How does a small protein hold on to a surface that is both greasy and positively charged? That was the problem posed by this site on ribosomal-protein-alanine acetyltransferase from Candidatus Roizmanbacteria. Helices supply most of the surface, with exposed phenylalanine, leucine, isoleucine and tyrosine side chains set among lysines and arginines. A binder must cover the nonpolar patches without stranding polar groups there, and must answer the positive charge without adding more of its own. The structures are all computed models, and each verdict on binding rests on a predicted interface score, not on a measurement.

Target sequence: MIKIIRRPLKESEVKSLIKDIRLYPDLVYVKESRFRKYNNAFIVEQNGEFVGLCGIYEMKDWVKLGPLVFLKKFHGKGYGKILLNKIVDDYSDKNIFITSSNIAVQKIISKLTFKEVSSYYNLPFSIILFLIKQLYEHIHLKMITEYFRKKFSMKRNVRKYYIKIRGG

Starting binder sequence: SLIERLEAQMEKLADEDEAASDEVEEAQAAGDGISEEEMEEYRAERAERARRLLPLLFRYTLANGGSPGEFVASLAEFLVVAALEKSQ

Predicted starting complex, target first:
């Protein structure tokens, strides 16, 4: 039975995610302590087993989705589609922003009536303002070094940016 | 190899930064708090580590066959991606 709930990550779940995160070219490094404090996510469980999550950031008129992360053994099994459908339904009264360089995730987003924005500097003003505010608070050096290592040691797809305007 | 040595130097700075961040978080969680002076010192040390990291990232880009332009683009890409991931 697939269960989607809002709850904090458990310590064992954080350790499982951190173990894999260095291996995924599409994910930015996140400190273990930050995952332990993260309490604003949709969690997917299969028969009581942790499958993955999607992070949520709520603003006045917008919600930003991400990261969308699943344990490797659950990749390719449709959990991303199920989770994104649930979240889009739950936030039908908000504008939604999501970004991904993962082709499978991009295909799911396209089927959910999102519109692609041509580049990050064409994003809605409230999202741009949010990005500017985040630059000063929590960037740390391991995020940078892991980004460069992944860029030059792994293949990454083009990152795409998507919005869905409420009512449309 | 040069790439491996650069990765080791980059990782050393990153690990030092993470350790310093962990110490600040532990002090805040323990209820003792951290003084503004200690926080300013932490920020200054982080800034110094960042200044030392920048040339390593440049050399790493070149060692991997990248150009100076690709280095600048990679920094710009990182800032956008990091800001988006930080939103959690």
């Amino acid at each position: 039975m697939i269960k989607i709930i809002r709850r904090p990550l458990k310590e064992s779940e954080v350790k499982s995610l951190i173990k894999d995160i260095r291996l995924y070219p599409d994910l930015v490094y996140v400190k273990e302590s930050r995952f332990r404090k993260y309490n604003n996510a949709f969690i997917v469980e299969q028969n009581g087993e942790f499958v993955g999550l999607c992070g949520i950031y709520e603003m006045k008129d917008w919600v930003k989705l991400g990261p969308l992360v699943f344990l490797k053994k659950f990749h390719g099994k449709g959990y991303g589609k199920i989770l994104l459908n649930k979240i889009v339904d739950d936030y039908s009264d908000k504008n939604i922003f999501i970004t991904s360089s993962n082709i499978a995730v991009q295909k799911i987003i396209s089927k959910l009536t999102f519109k692609e924005v041509s580049s990050y500097y064409n994003l809605p003003f409230s999202i741009i303002l949010f990005l500017i505010k985040q630059l000063y608070e929590h960037i740390h050096l391991k995020m940078i070094t892991e980004y460069f290592r992944k860029k030059f040691s792994m293949k990454r797809n083009v990152r795409k940016y998507y919005i869905k305007i409420r009512g449309g | 190899s040069l790439i491996e040595r650069l990765e080791a130097q980059m990782e050393k700075l990153a690990d030092e930064d993470e350790a310093a961040s962990d110490e600040v978080e532990e002090a805040q969680a323990a209820g003792d708090g951290i003084s503004e002076e200690e926080m300013e010192e932490y920020r200054a040390e982080r800034a110094e580590r960042a200044r030392r990291l920048l040339p390593l990232l440049f050399r790493y880009t070149l060692a991997n066959g990248g150009s100076p332009g690709e280095f600048v683009a990679s920094l710009a890409e990182f800032l956008v991606v990091a800001a988006l991931e930080k939103s959690q």

The starting binder had three helices. In its model, helix 1 was acidic where it faced the target: Asp22 and Glu25 paired with target Lys31, and Asp15 and Glu18 with target Lys142. Helix 2 laid Leu53, Leu57 and Tyr60 over a nonpolar strip that included target Ile144, Phe148 and Phe152. Helix 3 placed Phe78 among target Ile139, Met143, Ile144 and Tyr147, and its end led into a short tail, residues 86 to 88. Each mutant below is compared with the reference, meaning the best design up to that point.

## Mutant 1: S87P

With S87P on the binder, predicted affinity increased relative to the reference, and the mutant became the new reference. Ser87 sat in the tail, touching target Tyr57 and Phe130 and hydrogen-bonding to target Lys64. Pro87 lay instead against target Arg34, Lys37 and Tyr38. The neighboring Lys86 and Gln88 lost backbone hydrogen bonds to Arg34, so the change had a cost. Proline is nonpolar and restricts the backbone, which may have suited this tail.

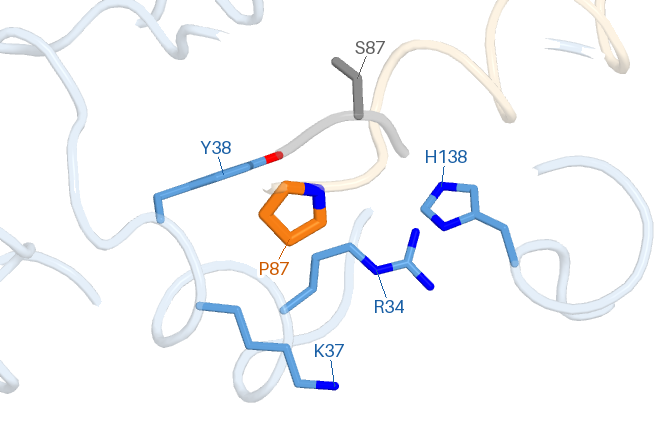
Close-up of S87P, with the old binder laid onto the new pose: old side chain gray, new one orange, and target residues Arg34, Lys37, Tyr38 and His138 blue. Dashes in these pictures mark polar contacts in a single prediction; the text counts only contacts that most of the models share.

## Mutant 2: M10I/E25K/Q88V

Under M10I/E25K/Q88V, the predicted affinity of this binder moved downward, and the reference stayed as it was. On helix 1, Ile10 kept Met10's contact with target Thr145. Glu25, also on helix 1, had formed a salt bridge with target Lys31 and a hydrogen bond to target Ser33; Lys25 put a like charge near Lys31 instead. In the tail, Val88 kept the contact with target Tyr57 and added Tyr38. Charge repulsion at position 25 is the likeliest reason, though the three changes were not tested apart.

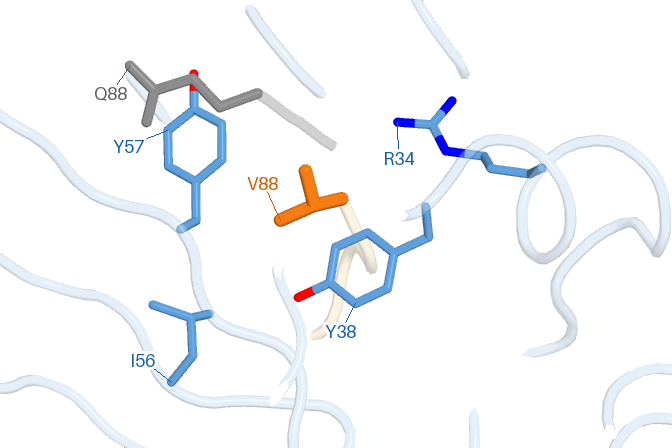
Close-up of Q88V, with the old binder laid onto the new pose and target residues Arg34, Tyr38, Ile56 and Tyr57 drawn.

## Mutant 3: A14R/L84A

What A14R/L84A did, basically, was boost predicted binding, and both changes were carried forward. Arg14, on helix 1, formed a salt bridge with target Glu146 but also brought a like charge close to target Lys142, and Asp15 lost its salt bridge with that lysine. Near the end of helix 3, Leu84 had touched target Lys64, Phe97, Phe130 and Leu131. Ala84 kept only Phe97, along with the backbone hydrogen bond to Lys64. Lys86 and Gln88 gained hydrogen bonds to Lys64. With gains and losses on both sides, the contacts do not clearly explain the improvement.

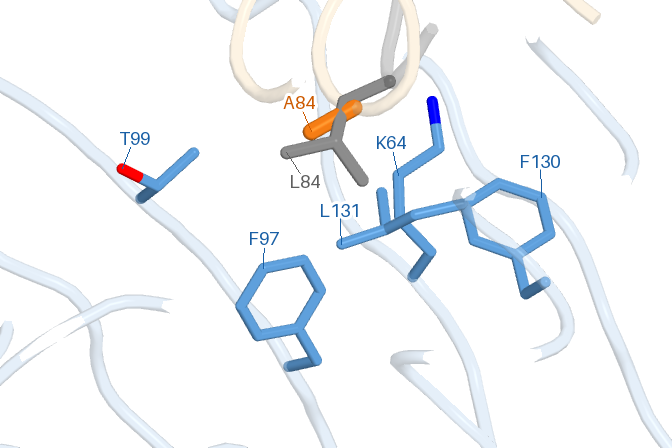
Close-up of L84A, with target residues Lys64, Phe97, Thr99, Phe130 and Leu131 drawn.

## Mutant 4: E25H/Y42L

The E25H/Y42L mutant showed greatly reduced predicted binding to the target, so the reference did not change. In the reference, Glu25 paired with target Lys31 and hydrogen-bonded to target Ser33, while Tyr42, on helix 2, lay against target His138 and hydrogen-bonded to it. For the mutant, the model gave no dependable placement of either new side chain. Histidine lacks glutamate's negative charge and leucine cannot hydrogen-bond through its side chain, so lost polar pairing may have contributed. The share of each change is unknown.

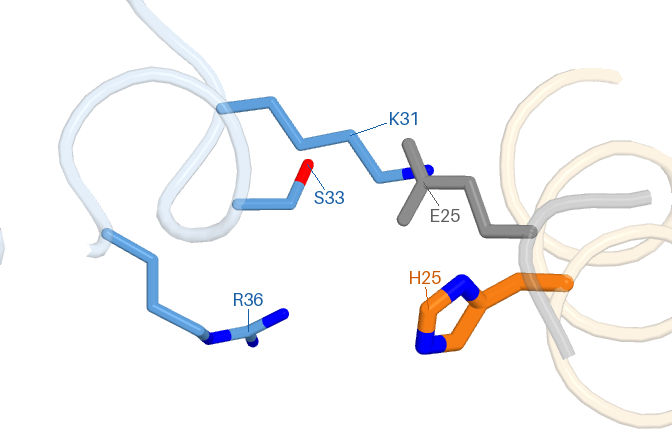
Close-up of E25H, with the variant laid onto the earlier design's pose and target residues Lys31, Ser33 and Arg36 drawn.

## Mutant 5: E77D

Predicted binding affinity following E77D turned out far lower, and the reference was kept. Glu77, on helix 3, hydrogen-bonded to target Tyr147 and lay against both Tyr147 and target Arg159. Asp77 kept everything at Tyr147 but lost Arg159, perhaps because its side chain is shorter. Farther away, Arg14 lost its salt bridge with target Glu146, Pro87 its contact with Arg34, and Gln88 its hydrogen bond to Lys64. These losses do not obviously account for so large a drop.

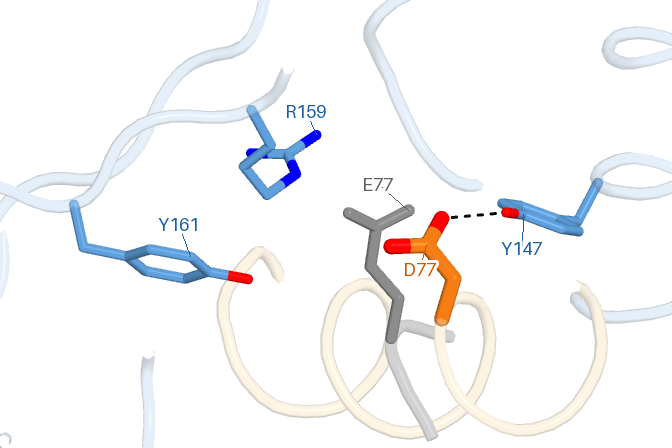
Close-up of E77D, with target residues Tyr147, Arg159 and Tyr161 drawn.

## Mutant 6: L57I/K86N

According to the prediction, the L57I/K86N mutant bound the target better than the reference, and it took over that role. Ile57, on helix 2, kept Leu57's contacts with target Ile144 and Phe148 and added Thr145. In the tail, Lys86 had paired with target Glu137 while sitting close to the like charge of target Arg34. Asn86 gave up the Glu137 pairing, hydrogen-bonded to Arg34, and kept the backbone hydrogen bond to Lys64. Relief of the repulsion at Arg34 may have helped, but the two changes came together.

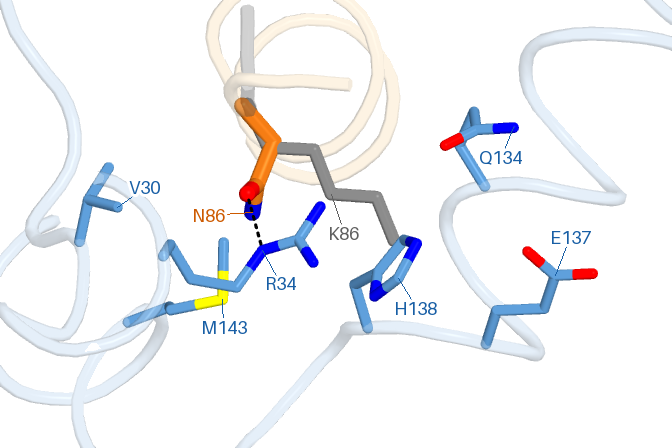
Close-up of K86N, with target residues Val30, Arg34, Gln134, Glu137, His138 and Met143 drawn.

## Mutant 7: E77D/A84F/Q88N

With E77D/A84F/Q88N on the binder, predicted affinity decreased relative to the reference, which therefore stood. Asp77 kept the hydrogen bond to target Tyr147 and gained salt bridges with target Arg156 and Arg159. Phe84 reached far more of the target than Ala84 had, including Phe97, Leu123, Phe130 and Leu131. Asn88, shorter than glutamine, kept Tyr57 and Phe130 but lost its hydrogen bonds to Lys64, Gln134 and Asn40. More contact at position 84 did not bring a better prediction here, and this mutant alone cannot say which change was responsible.

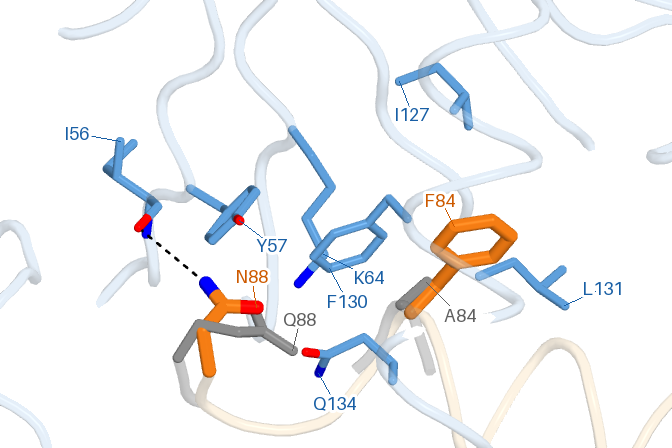
Close-up of A84F and Q88N, with target residues Ile56, Tyr57, Lys64, Ile127, Phe130, Leu131 and Gln134 drawn.

## Mutant 8: E77D

Under E77D, the predicted affinity of this binder hardly moved, and the change was not adopted. Asp77 again hydrogen-bonded to target Tyr147, and this time it also formed a salt bridge with target Arg159. Aspartate keeps glutamate's negative charge, which may be why it served equally well. The same change had been far worse in mutant 5, before Ile57 and Asn86 were present, so its effect depended on the rest of the binder.

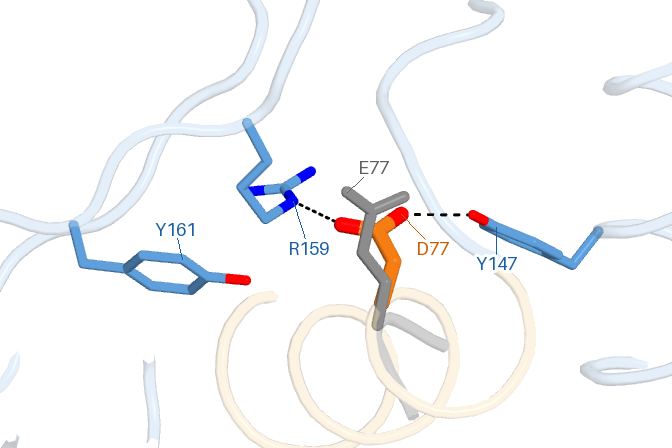
Close-up of E77D, with target residues Tyr147, Arg159 and Tyr161 drawn.

## Mutant 9: E77D/Q88N

What E77D/Q88N did, basically, was leave predicted binding about as it was, and the reference remained. Asn88 kept its contact with target Tyr57 and its hydrogen bonds to Lys64 and Gln134, but lost the backbone hydrogen bond to Asn40 and the contact with Phe130. Asp77 paired with Arg159 as before. Retained polar contacts may explain the small effect. Mutant 7 was this pair plus A84F, so in that setting the drop is traced to Phe84, for reasons its many contacts do not show.

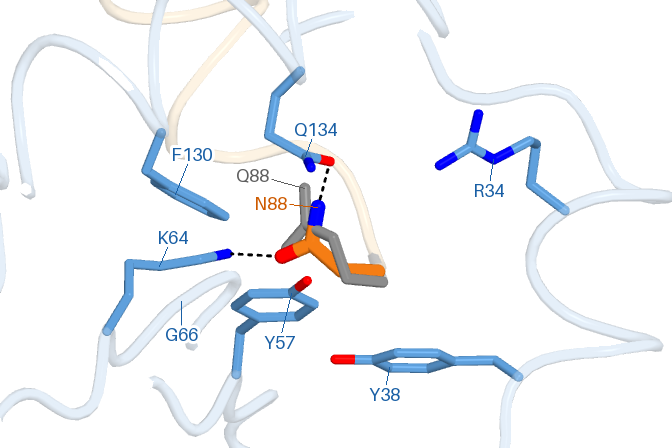
Close-up of Q88N, with target residues Arg34, Tyr38, Tyr57, Lys64, Gly66, Phe130 and Gln134 drawn.

## Mutant 10: Y60L/F78Q

The Y60L/F78Q mutant showed far weaker predicted binding to the target, and the reference was retained. On helix 2, Leu60 kept Tyr60's contact with target Phe152. On helix 3, Phe78 had lain among target Ile139, Met143, Ile144 and Tyr147. Gln78 kept only Ile144 and Tyr147, though its side chain hydrogen-bonded to the backbone of Met143. A polar side chain in such a greasy spot is a plausible cause, but Y60L cannot be excluded.

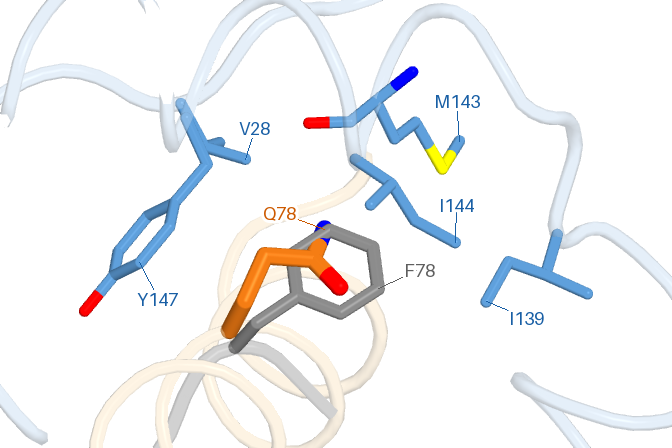
Close-up of F78Q, with target residues Val28, Ile139, Met143, Ile144 and Tyr147 drawn.

## Mutant 11: D17V/T61W

Predicted binding affinity following D17V/T61W turned out far lower, leaving the reference in place. Asp17, on helix 1, used its side chain to hydrogen-bond to the backbone of target Leu141. Thr61, on helix 2, touched target Phe152. Neither replacement could be placed with confidence in the model. Valine cannot make Asp17's hydrogen bond and tryptophan is much larger than threonine, so either change could have done the damage.

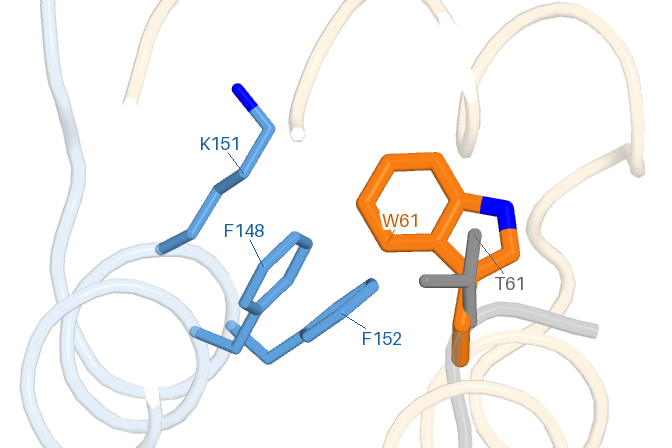
Close-up of T61W, with target residues Phe148, Lys151 and Phe152 drawn.

## Mutant 12: P87S

According to the prediction, the P87S mutant bound the target worse than the reference, so Pro87 stayed. By this point Pro87 lay against target Val30, Arg34, Phe35, Tyr38 and Pro67, and its backbone hydrogen-bonded to Arg34. Ser87 made only faint contact with a different set, among them Leu27, Leu68 and Thr99. Glu85 also lost its salt bridge with target Arg159. This single change reversed mutant 1, and the two predictions agree: a nonpolar, rigid residue seems to suit this position better than a small polar one.

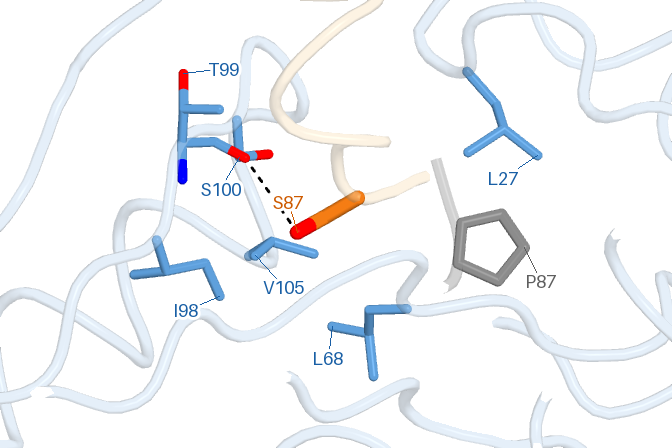
Close-up of P87S, with the old binder laid onto the new pose and target residues Leu27, Leu68, Ile98, Thr99, Ser100 and Val105 drawn.

## Mutant 13: M10F/R43L/A82E

With M10F/R43L/A82E on the binder, predicted affinity decreased greatly relative to the reference, which was kept. Phe10 made firmer contact with target Thr145 than Met10 had. On helix 2, Arg43 had lain against target Tyr136, and Leu43 found no lasting partner. On helix 3, Ala82 had only grazed target Val28, Leu135 and Met143; Glu82 pressed against the latter two. A charged side chain beside leucine and methionine is a reasonable suspect, though the three changes were not separated.

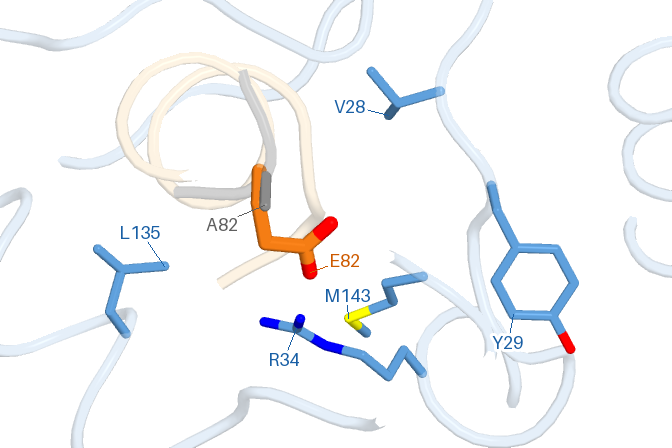
Close-up of A82E, with target residues Val28, Tyr29, Arg34, Leu135 and Met143 drawn.

## Mutant 14: F78I/N86E

Under F78I/N86E, the predicted affinity of this binder moved downward, and neither change was kept. Ile78 held on to target Tyr147 and touched Val28, but lost Ile139, Met143 and Ile144. In the tail, Glu86 formed a salt bridge with target Arg34 and reached His138. Isoleucine is smaller than phenylalanine and has no ring, so poorer filling at position 78 may have outweighed the new charge pairing. That remains a guess, because the changes were made together.

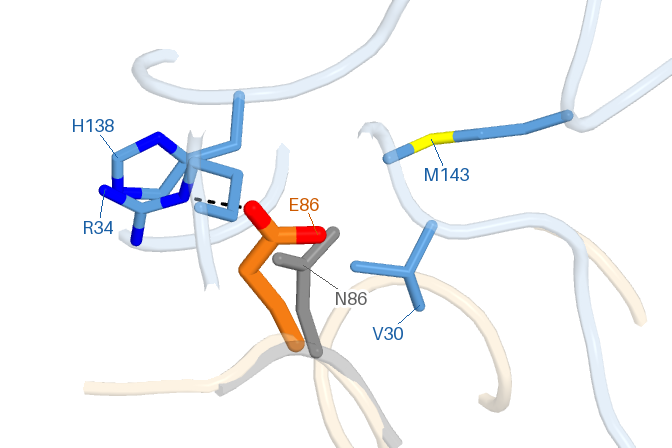
Close-up of N86E, with target residues Val30, Arg34, His138 and Met143 drawn.

## Mutant 15: E85W

What E85W did, basically, was reduce predicted binding, and the reference kept its glutamate. Glu85, near the end of helix 3, formed a salt bridge with target Arg159. Trp85 turned to a nonpolar group instead: target Ile21, Leu27, Val30, Pro67 and Val69. Pro87 lost its contact with Arg34. The wider greasy contact apparently did not repay the lost charge pairing.

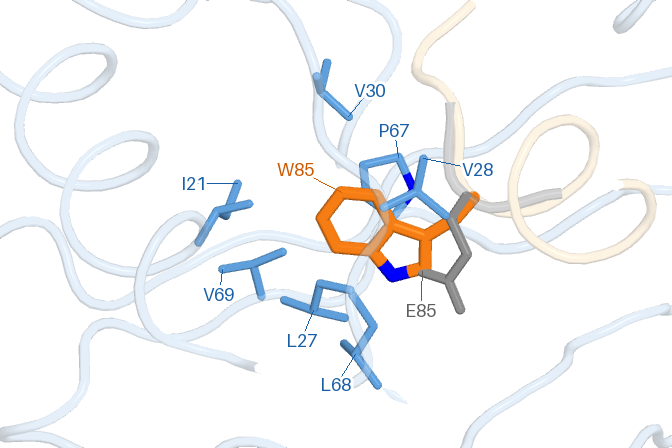
Close-up of E85W, with target residues Ile21, Leu27, Val28, Val30, Pro67, Leu68 and Val69 drawn.

## Mutant 16: D17Y/T61L

The D17Y/T61L mutant showed much reduced predicted binding to the target, and the reference held. The positions were those of mutant 11: Asp17, hydrogen-bonded to the backbone of target Leu141, and Thr61, beside target Phe152. Once more the model could not settle either new side chain. Both mutants removed aspartate's negative charge, which may matter next to target Lys142, but both also replaced Thr61, so the two positions remain entangled.

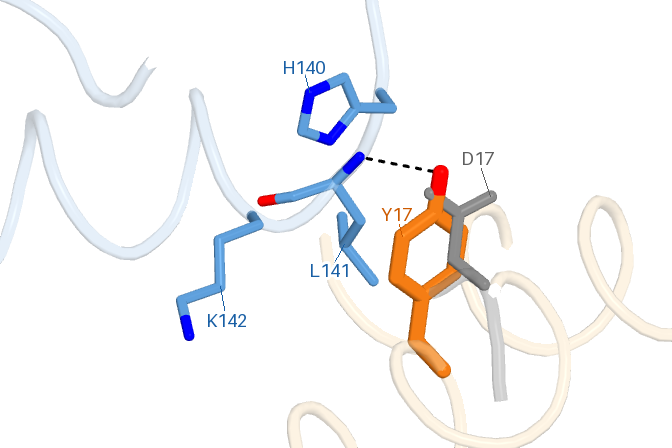
Close-up of D17Y, with target residues His140, Leu141 and Lys142 drawn.

## Mutant 17: F78W/A83L

Predicted binding affinity following F78W/A83L turned out far lower, and the reference was unchanged. Phe78 sat among target Ile139, Met143, Ile144 and Tyr147; Ala83, also on helix 3, lay against target Leu131 and Leu135. The model gave no reliable position for Trp78 or Leu83. Both replacements were nonpolar but larger, so lack of room is a plausible explanation, with no way to tell which one mattered more.

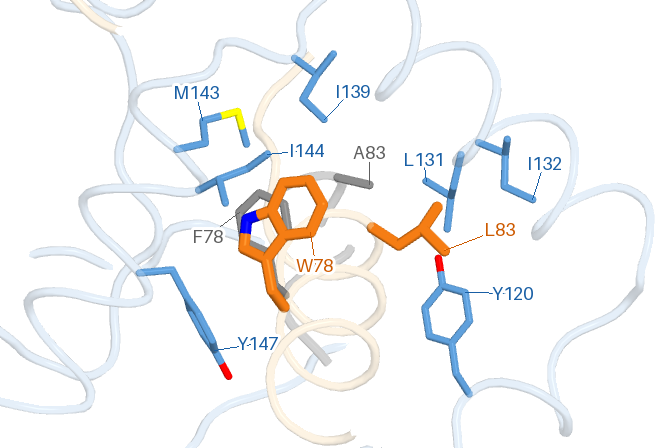
Close-up of F78W and A83L, with target residues Tyr120, Leu131, Ile132, Ile139, Met143, Ile144 and Tyr147 drawn.

## Mutant 18: R14A/E77D/A84F

According to the prediction, the R14A/E77D/A84F mutant bound the target better than the reference, and all three changes were adopted. Ala14 removed a like charge from beside target Lys142, and Asp15 regained its salt bridge with that lysine, which may be part of the reason. Asp77 kept the hydrogen bond to target Tyr147. Phe84 spread over target Phe97, Thr99, Tyr120, Leu123, Leu131 and Tyr161. In exchange, Arg43 and Arg46 lost contacts with target Tyr136 and Ile139. E77D alone had been neutral in this reference, so the gain probably came from R14A, A84F or the combination.

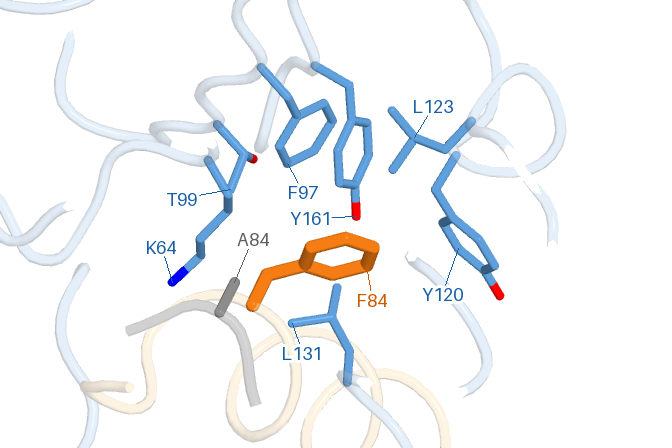
Close-up of A84F, with target residues Lys64, Phe97, Thr99, Tyr120, Leu123, Leu131 and Tyr161 drawn.

This last mutant was the best design overall, with a predicted affinity far above that of the starting binder. It differs from the start by L57I, E77D, L84F, K86N and S87P; position 14 had returned to alanine.

Final binder sequence: SLIERLEAQMEKLADEDEAASDEVEEAQAAGDGISEEEMEEYRAERAERARRLLPLIFRYTLANGGSPGEFVASLADFLVVAAFENPQ

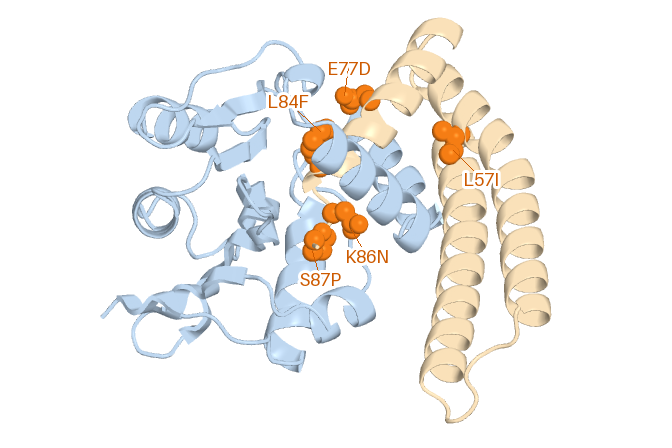
The whole final complex, with the target pale blue, the binder pale orange, and the side chains that differ from the start shown as orange spheres.

## What this target wants from a binder

The predictions favor an acidic helix 1. Asp15, Glu18, Asp22 and Glu25 answer target Lys31 and Lys142, and both replacements of Glu25 came with losses, though always alongside other changes. Asp17 looks worth keeping for its hydrogen bond to the backbone of Leu141, but it was only ever changed together with Thr61.

Helix 2 calls for nonpolar side chains at 53, 57 and 60, facing target Ile144, Phe148 and Phe152. In helix 3, position 78 seems to want phenylalanine: glutamine, isoleucine and tryptophan all appeared in weaker mutants, each with a partner change. Position 77 needs an acid that can reach Tyr147, and whether aspartate matches glutamate depends on the rest of the binder. Glutamate at 85, facing Arg159, was favored over tryptophan in a direct test.

Position 84 is less settled. Alanine and phenylalanine each appeared in improved designs, yet phenylalanine also accounted for a loss in another setting, so extra contact there is no guarantee. In the tail, proline at 87 has the clearest support, from changes in both directions. Asparagine at 86 is reasonable beside Arg34, and glutamine at 88 can reach Lys64, though asparagine there was predicted to cost little.

What to avoid, on these predictions, is positive charge facing Lys31, a charged or polar side chain set into the nonpolar patch around Met143, and bulk added where helix 3 already fits closely.